Engineer: The target is a winged helix-turn-helix domain-containing protein from an unclassified Bosea, possibly just one domain of it.

Target sequence: MALTVENASFDPISRMMSVNGDHVPLSRAEGIVIERFMRSLGRVVTKEQLAESIYSFNEEYTENAVEVHVHRVRRKLESSGARPSIRTVRGLGYIMVAESTS

Starting nanobody: QVQLVESGGGLVQAGGSLRLSCAASRSTSSIFIGGWYRQAPGKQRELVADITRSGDTLYADSVKGRFTIARDNAKNTAYLQMNSLKPEDTAVYYCNADDTRRGGAELWGQGTQVTVSS

Predicted structure:
């Protein structure tokens, strides 16, 4: 049903995200990015894989546009107090990690 | 009611520099100012630069190497240093912030005009 990582959850049906039970507003692309990372928790997601999720087969995109979407999601995770974070894996893509604080 | 206030825009010759600043209209700890966007006439608003709380930065390809985003955390102020300006950089520049008390809801400034003459 809902995807949950630590204090953050995303409902793939309603497309709604919450952190500590509080709603976090997302754009369409941000919801796609969050869902993709939560389903791939701890595994690298490439910019190409993200683009395939965000853009239709008719849409043109740049790597920079994908980077913008990821960066916006990263900032929203931080601002909402979410424990999971998205890190850059240089030369490969990105990875969502659960909270690393012991 | 908090508003974001941009400053530092203006007219500059190509090759010149400008420094944009963005701050909240009143002091508050709930607003994180970290984004700069721009919109030229007839074009969509596009990201120019962004910085996260952890200090990670992202730049549009068109400005990499010329623009630098920074924050003064004590003043909760975001800056955009724009060097080697080109006529193509002419746009209204907007700052962007997150409201941490509202789950990261976005706030936008009113914008400041930057005009680069040849």

How does the binder sit?

Analyst: All structures and outcomes here are computed predictions, and none comes from an assay. With each chain numbered sequentially, the binder lies along a helical stretch of the target, Asn64 to Ser79. CDR2 meets the target's His71, Arg74, Arg75 and Glu78, CDR3 meets its Arg72, Arg75 and Ser79, and the framework reaches its Asn64 and Val68.

Engineer: Ile51 in CDR2 only grazes the target's His71 and Arg75. After I51S, does the binder attach better?

Analyst: Yes, it is predicted to attach far better, and this candidate becomes the reference. Ser51 makes just as little contact, but the binder's Thr52 shifts from the target's His71 to Arg75, and its Ser54 gains a backbone hydrogen bond to Glu78. The smaller residue may let the loop settle differently, although the binder's Asp56 now nears the like-charged Glu78.

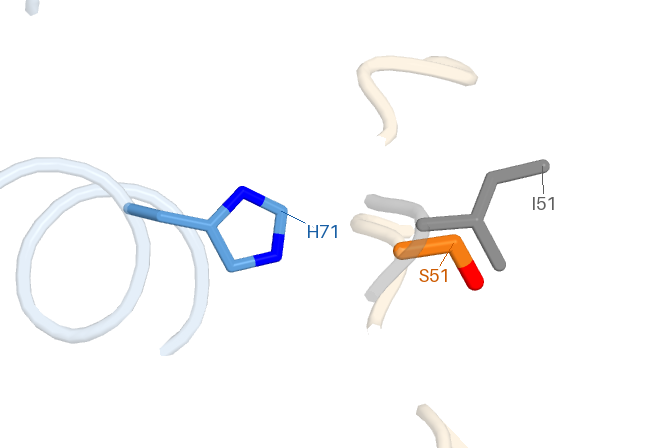
I51S beside the target's His71, with the old side chain gray, the new one orange and target residues blue. Dashes in these pictures mark polar contacts in a single prediction; some don't hold up in repeat predictions, and the text doesn't count them.

Engineer: Asp50 in CDR2 packs against the target's His71 and Arg75, hydrogen-bonding to the first and forming a salt bridge with the second. Is D50T likely to strengthen binding?

Analyst: No, it probably weakens it greatly, and no reliable pose emerges. Threonine can hydrogen-bond, but lacks the negative charge that presumably suits Arg75.

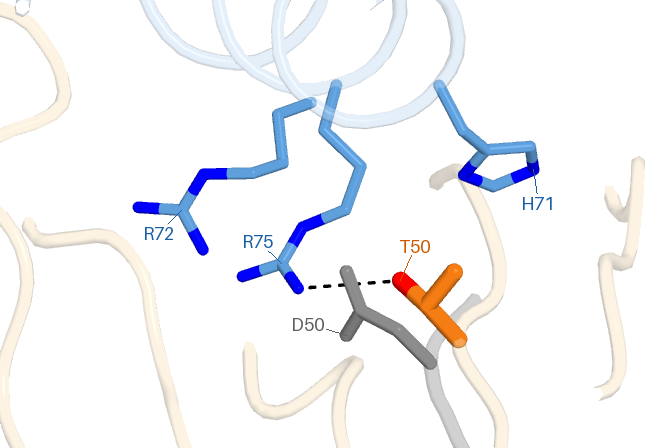
D50T with the target's His71, Arg72 and Arg75.

Engineer: Leu58 in CDR2 rests on the target's Glu67, Val68 and His71. Does L58A make the binder stick better?

Analyst: No, predicted binding is much worse. Ala58 keeps only His71, and the binder's Thr52 and Ser54 lose some contact too. New hydrogen bonds to the target's Thr62 and Asn64 do not compensate. A methyl group is probably too small to cover this patch.

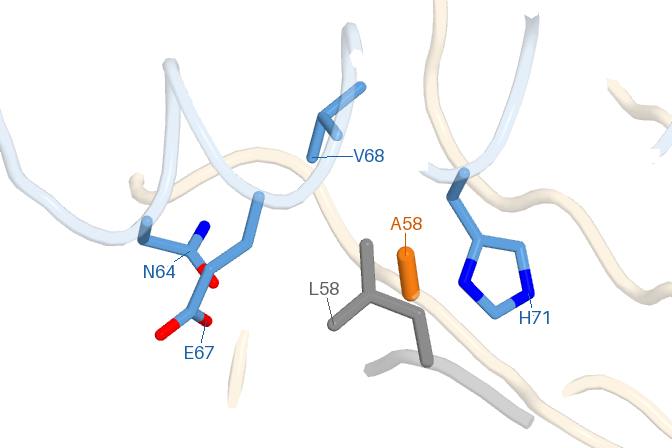
L58A with the target's Asn64, Glu67, Val68 and His71.

Engineer: Back to Asp50, partner of the target's His71 and Arg75. D50L: keep or toss?

Analyst: Toss; modelled binding worsens sharply, and the binder cannot be placed with confidence. Leucine has a similar branched shape, but offers neither charge nor hydrogen bonding to these polar residues.

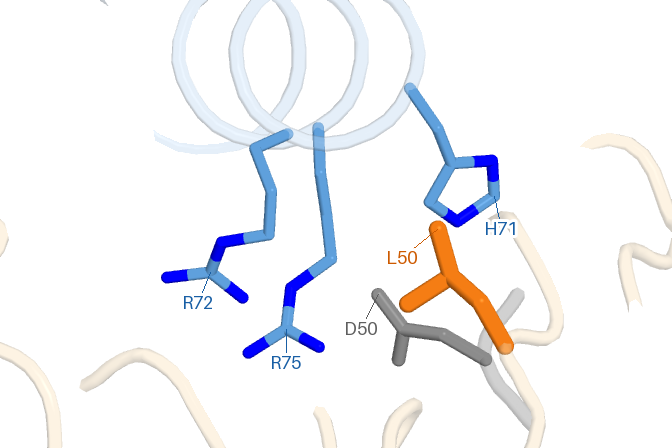
D50L laid onto the earlier design's pose, with the target's His71, Arg72 and Arg75.

Engineer: Asp98 in CDR3 forms a salt bridge with the target's Arg75, and packs against and hydrogen-bonds to Ser79. Does D98P make this a weaker binder?

Analyst: Yes, far weaker in the prediction, with no dependable pose. Proline has no polar side chain and restricts the backbone, either of which could disrupt the loop's fit.

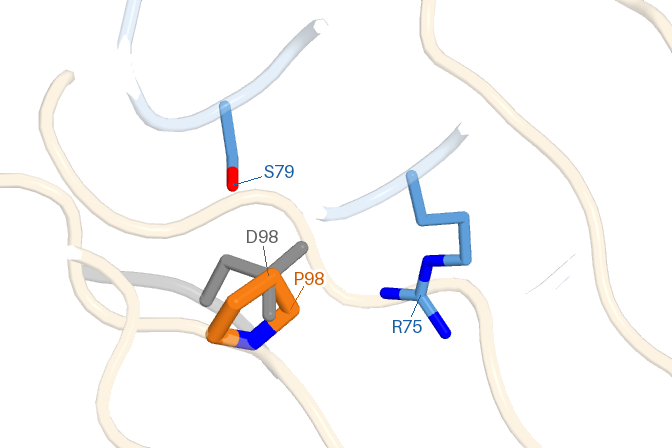
D98P with the target's Arg75 and Ser79.

Engineer: Thr52 in CDR2 lies against the target's Arg74 and Arg75. Does the binder attach better after T52G?

Analyst: No, it is expected to attach much less well. Gly52 merely brushes the target's Glu78, and the binder's Ser54 loses its hydrogen bonds to that residue. Threonine probably both fills space and steadies the loop.

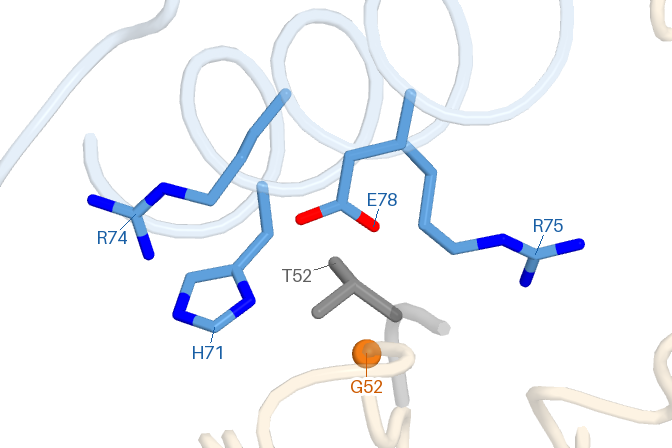
T52G with the target's His71, Arg74, Arg75 and Glu78.

Engineer: Gly103 in CDR3 hardly reaches the target's Val24 and Ser80. Is G103R likely to strengthen binding?

Analyst: No, it is probably neutral, so the reference stands. Arg103 packs against the target's Asp22 and forms a salt bridge with it. At the rim, that pairing may only repay the cost of shedding water and immobilizing a long side chain.

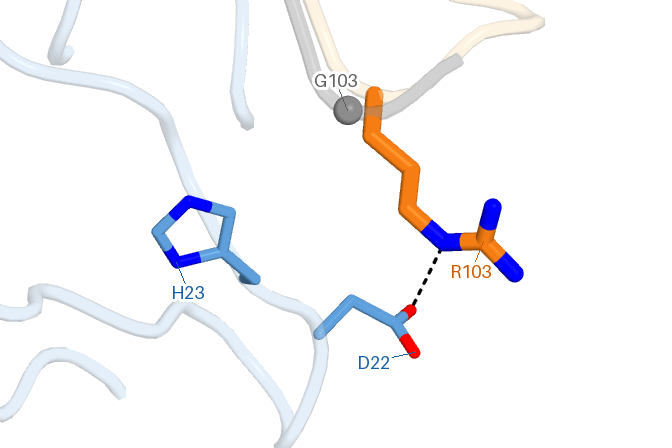
G103R with the target's Asp22 and His23.

Engineer: Does D50Y, replacing the aspartate that holds the target's His71 and Arg75, make the binder stick better?

Analyst: No, computed binding is far worse, and the pose is uncertain. An aromatic ring can stack against arginine, but here it apparently cannot stand in for a compact carboxylate.

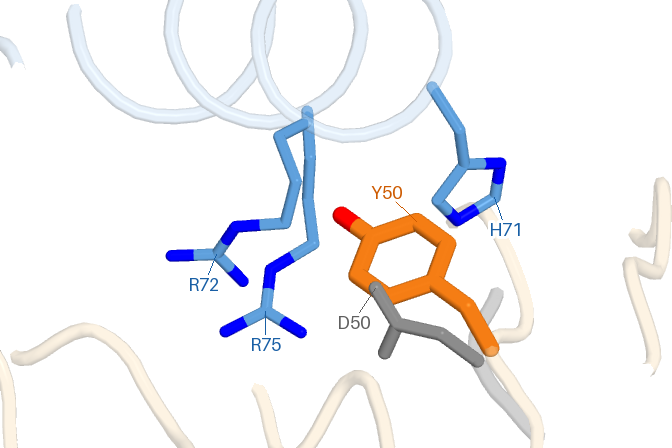
D50Y laid onto the earlier design's pose, with the target's His71, Arg72 and Arg75.

Engineer: And D50H, at that same contact with the target's His71 and Arg75: keep or toss?

Analyst: Toss; predicted binding falls steeply, again without a trustworthy pose. Histidine is polar but not acidic. Threonine, leucine, tyrosine and histidine all remove the negative charge, which suggests that the salt bridge matters.

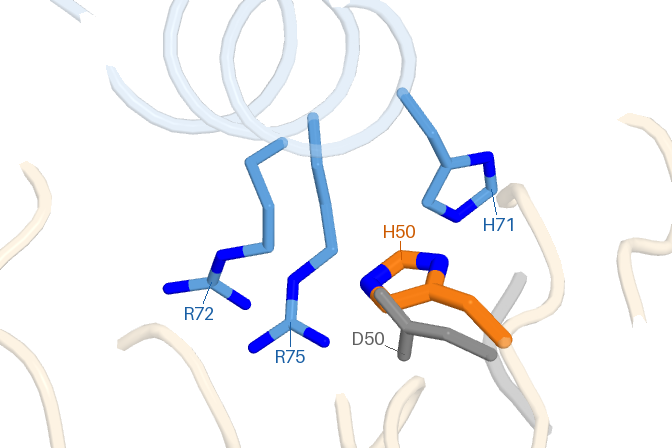
D50H laid onto the earlier design's pose, with the target's His71, Arg72 and Arg75.

Engineer: Leu58 still covers the target's Glu67, Val68 and His71. Does L58V weaken the binder?

Analyst: No, it is predicted to be stronger, and this candidate is the new reference, carrying I51S and L58V. Val58 touches the same residues, so the contacts do not explain the gain. Valine may fit more neatly while keeping bulk that alanine lacks.

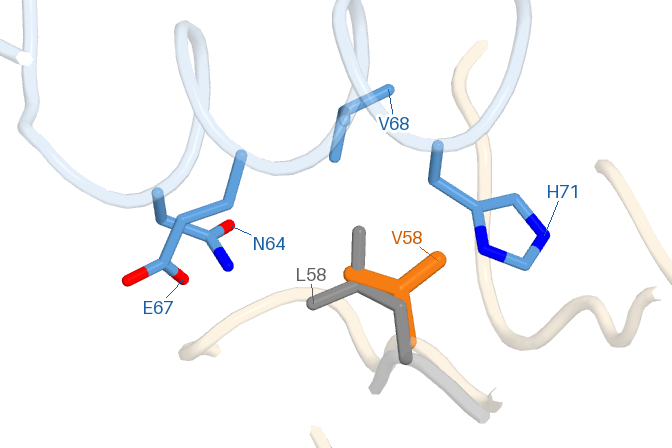
L58V with the target's Asn64, Glu67, Val68 and His71.

Engineer: Glu106 in CDR3 forms a salt bridge with the target's Arg72. After E106L, does the binder attach better?

Analyst: No, it attaches less well in the model. Leu106 only skims the target's Arg75, and the binder's Asp98 loses its hydrogen bond to Ser79. A new salt bridge from the binder's Lys64 to the target's Glu67 does not offset this. Arg72 seems to favor an acidic partner.

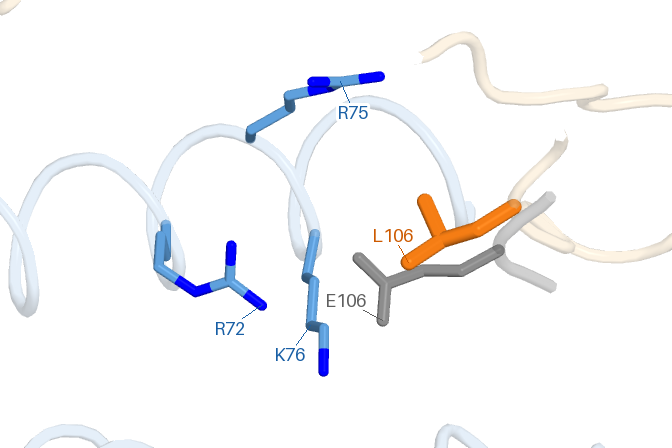
E106L with the target's Arg72, Arg75 and Lys76.

Engineer: Asn96 in CDR3 hydrogen-bonds to the target's Arg72 and Arg75. Is N96W likely to strengthen binding?

Analyst: No, it probably weakens it. Trp96 packs against both arginines, but the hydrogen bonds are gone. The binder's Asp98 also loses its bond to Ser79, and its Arg53 approaches the like-charged Arg75. The ring's bulk may disturb this polar network.

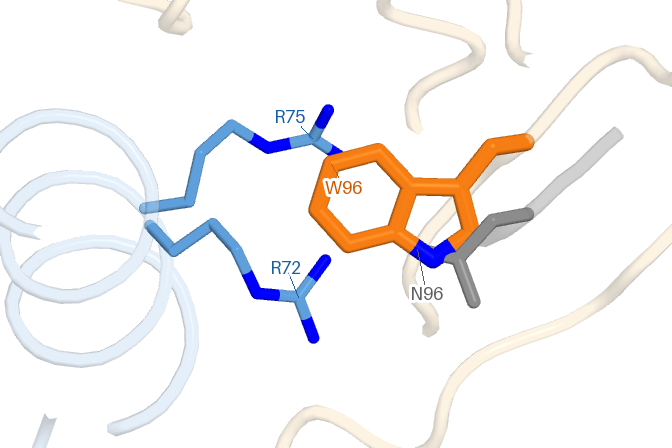
N96W with the target's Arg72 and Arg75.

Engineer: Asp98 pairs with the target's Arg75 and bonds to Ser79. Does D98Q make the binder stick better?

Analyst: No, it is predicted to make binding much worse. Gln98 packs against and hydrogen-bonds to both residues, but the salt bridge goes, and the binder's Val58 leaves the target's Glu67. The longer side chain may fit poorly.

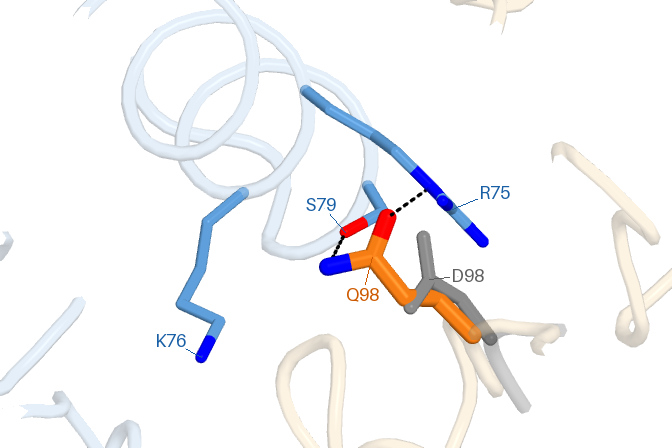
D98Q with the target's Arg75, Lys76 and Ser79.

Engineer: D98S changes that same partner of the target's Arg75 and Ser79. Keep or toss?

Analyst: Keep; modelled binding improves, and D98S joins I51S and L58V in the reference. Ser98 hydrogen-bonds to both residues. The binder's Tyr37 now packs against the target's Arg72, and its Gly104 makes a backbone-to-backbone hydrogen bond with Ser79, though Val58 slips off Val68. Charge is therefore dispensable here. A short polar side chain probably lets CDR3 sit closer than glutamine allows.

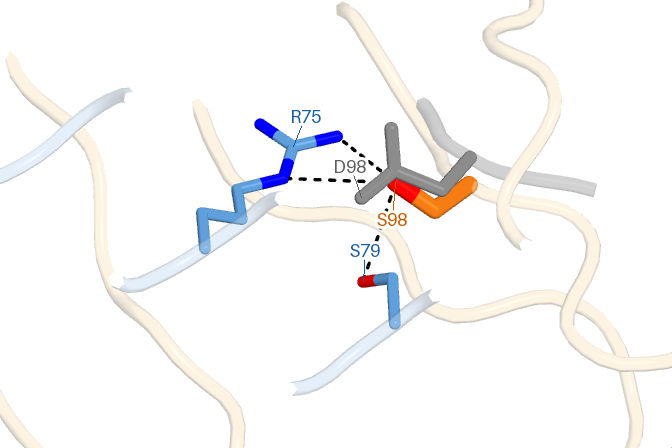
D98S with the target's Arg75 and Ser79.

Engineer: Thr100 in CDR3 leans on the target's Ser79. Does T100Q make this a weaker binder?

Analyst: No, expected binding is about unchanged, and threonine stays. Gln100 scarcely meets Ser79, suggesting that this contact contributes little.

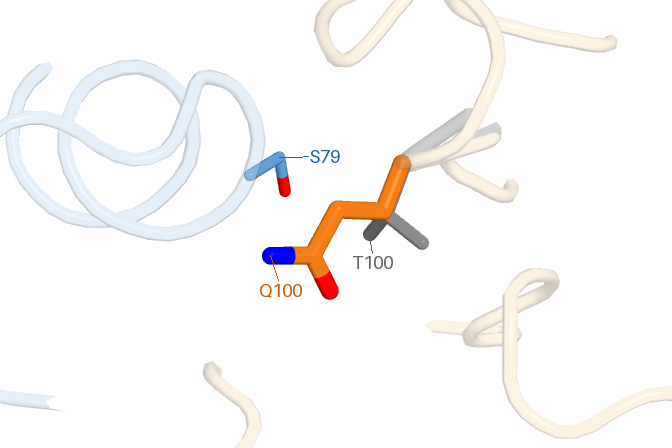
T100Q with the target's Ser79.

Engineer: Arg53 in CDR2 makes a backbone hydrogen bond to the target's Glu78. Does the binder attach better after R53K?

Analyst: No, the prediction is about as before, so the reference holds. Lys53 keeps both the positive charge and the backbone bond, which likely explains the tolerance.

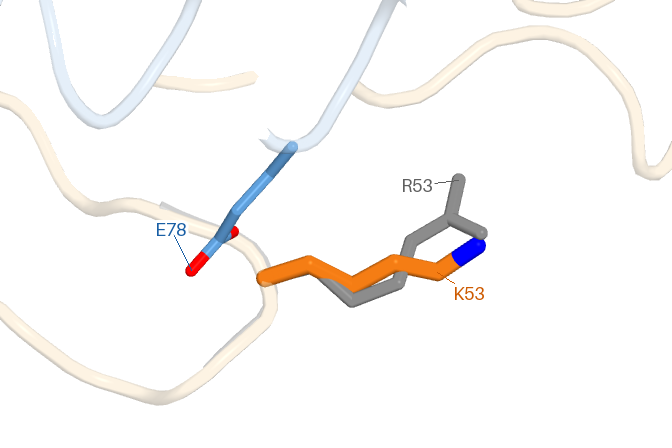
R53K with the target's Glu78.

Engineer: Ala97 in CDR3 has only marginal contact with the target's Arg75. Is A97E likely to strengthen binding?

Analyst: No, it probably weakens it severely, and no convincing pose is found. An acid near arginine sounds attractive, and the contacts do not explain the loss. Glutamate may lack room at the base of the loop.

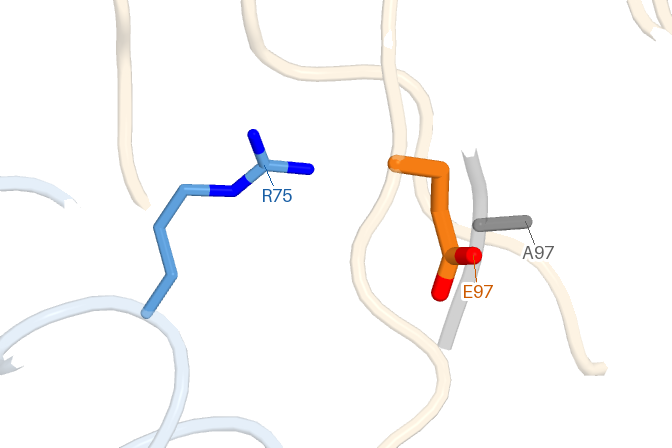
A97E with the target's Arg75.

Engineer: Thr100 still rests on the target's Ser79. Does T100Y make the binder stick better?

Analyst: No, predicted binding stays roughly where it was, and the replacement is not kept. Tyr100 packs against the target's Glu78 as well as Ser79. Since neither less contact nor more makes a difference, this position seems peripheral.

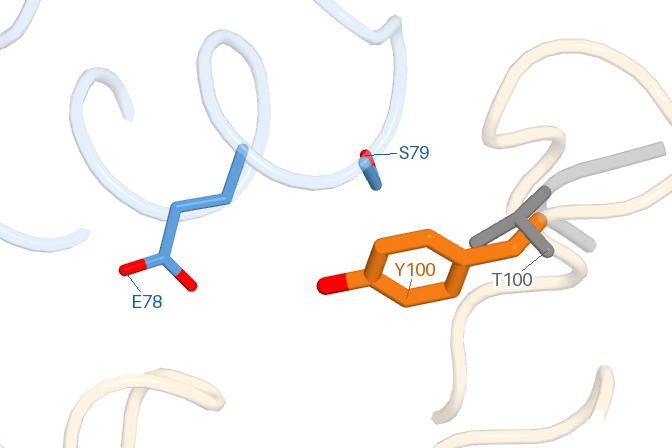
T100Y with the target's Glu78 and Ser79.

Engineer: Which design is best overall?

Analyst: The one combining I51S, L58V and D98S. It is predicted to bind far better than the start, with a confidently modelled interface.

Final sequence: QVQLVESGGGLVQAGGSLRLSCAASRSTSSIFIGGWYRQAPGKQRELVADSTRSGDTVYADSVKGRFTIARDNAKNTAYLQMNSLKPEDTAVYYCNASDTRRGGAELWGQGTQVTVSS

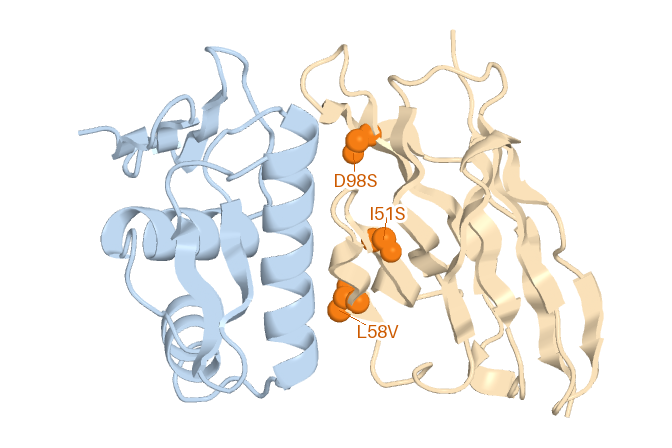
The whole final complex, with the target pale blue, the binder pale orange and the side chains that differ from the start as orange spheres.

Engineer: What does this target want from a binder?

Analyst: The predictions favor compact, polar partners for its arginine-rich helix. On the binder, that means aspartate at 50 for the target's His71 and Arg75, glutamate at 106 for Arg72, asparagine at 96 for Arg75, and serine at 98 for Arg75 and Ser79. In CDR2 they favor serine at 51, threonine at 52 against the target's Arg74 and Arg75, and a modest hydrophobic side chain, valine, at 58 against His71. Binder positions 53, 100 and 103 tolerate the replacements tried, without gain.

The predictions argue against removing the acids at 50 or 106, cutting 52 to glycine or 58 to alanine, and placing tryptophan at 96, glutamate at 97, or proline or glutamine at 98.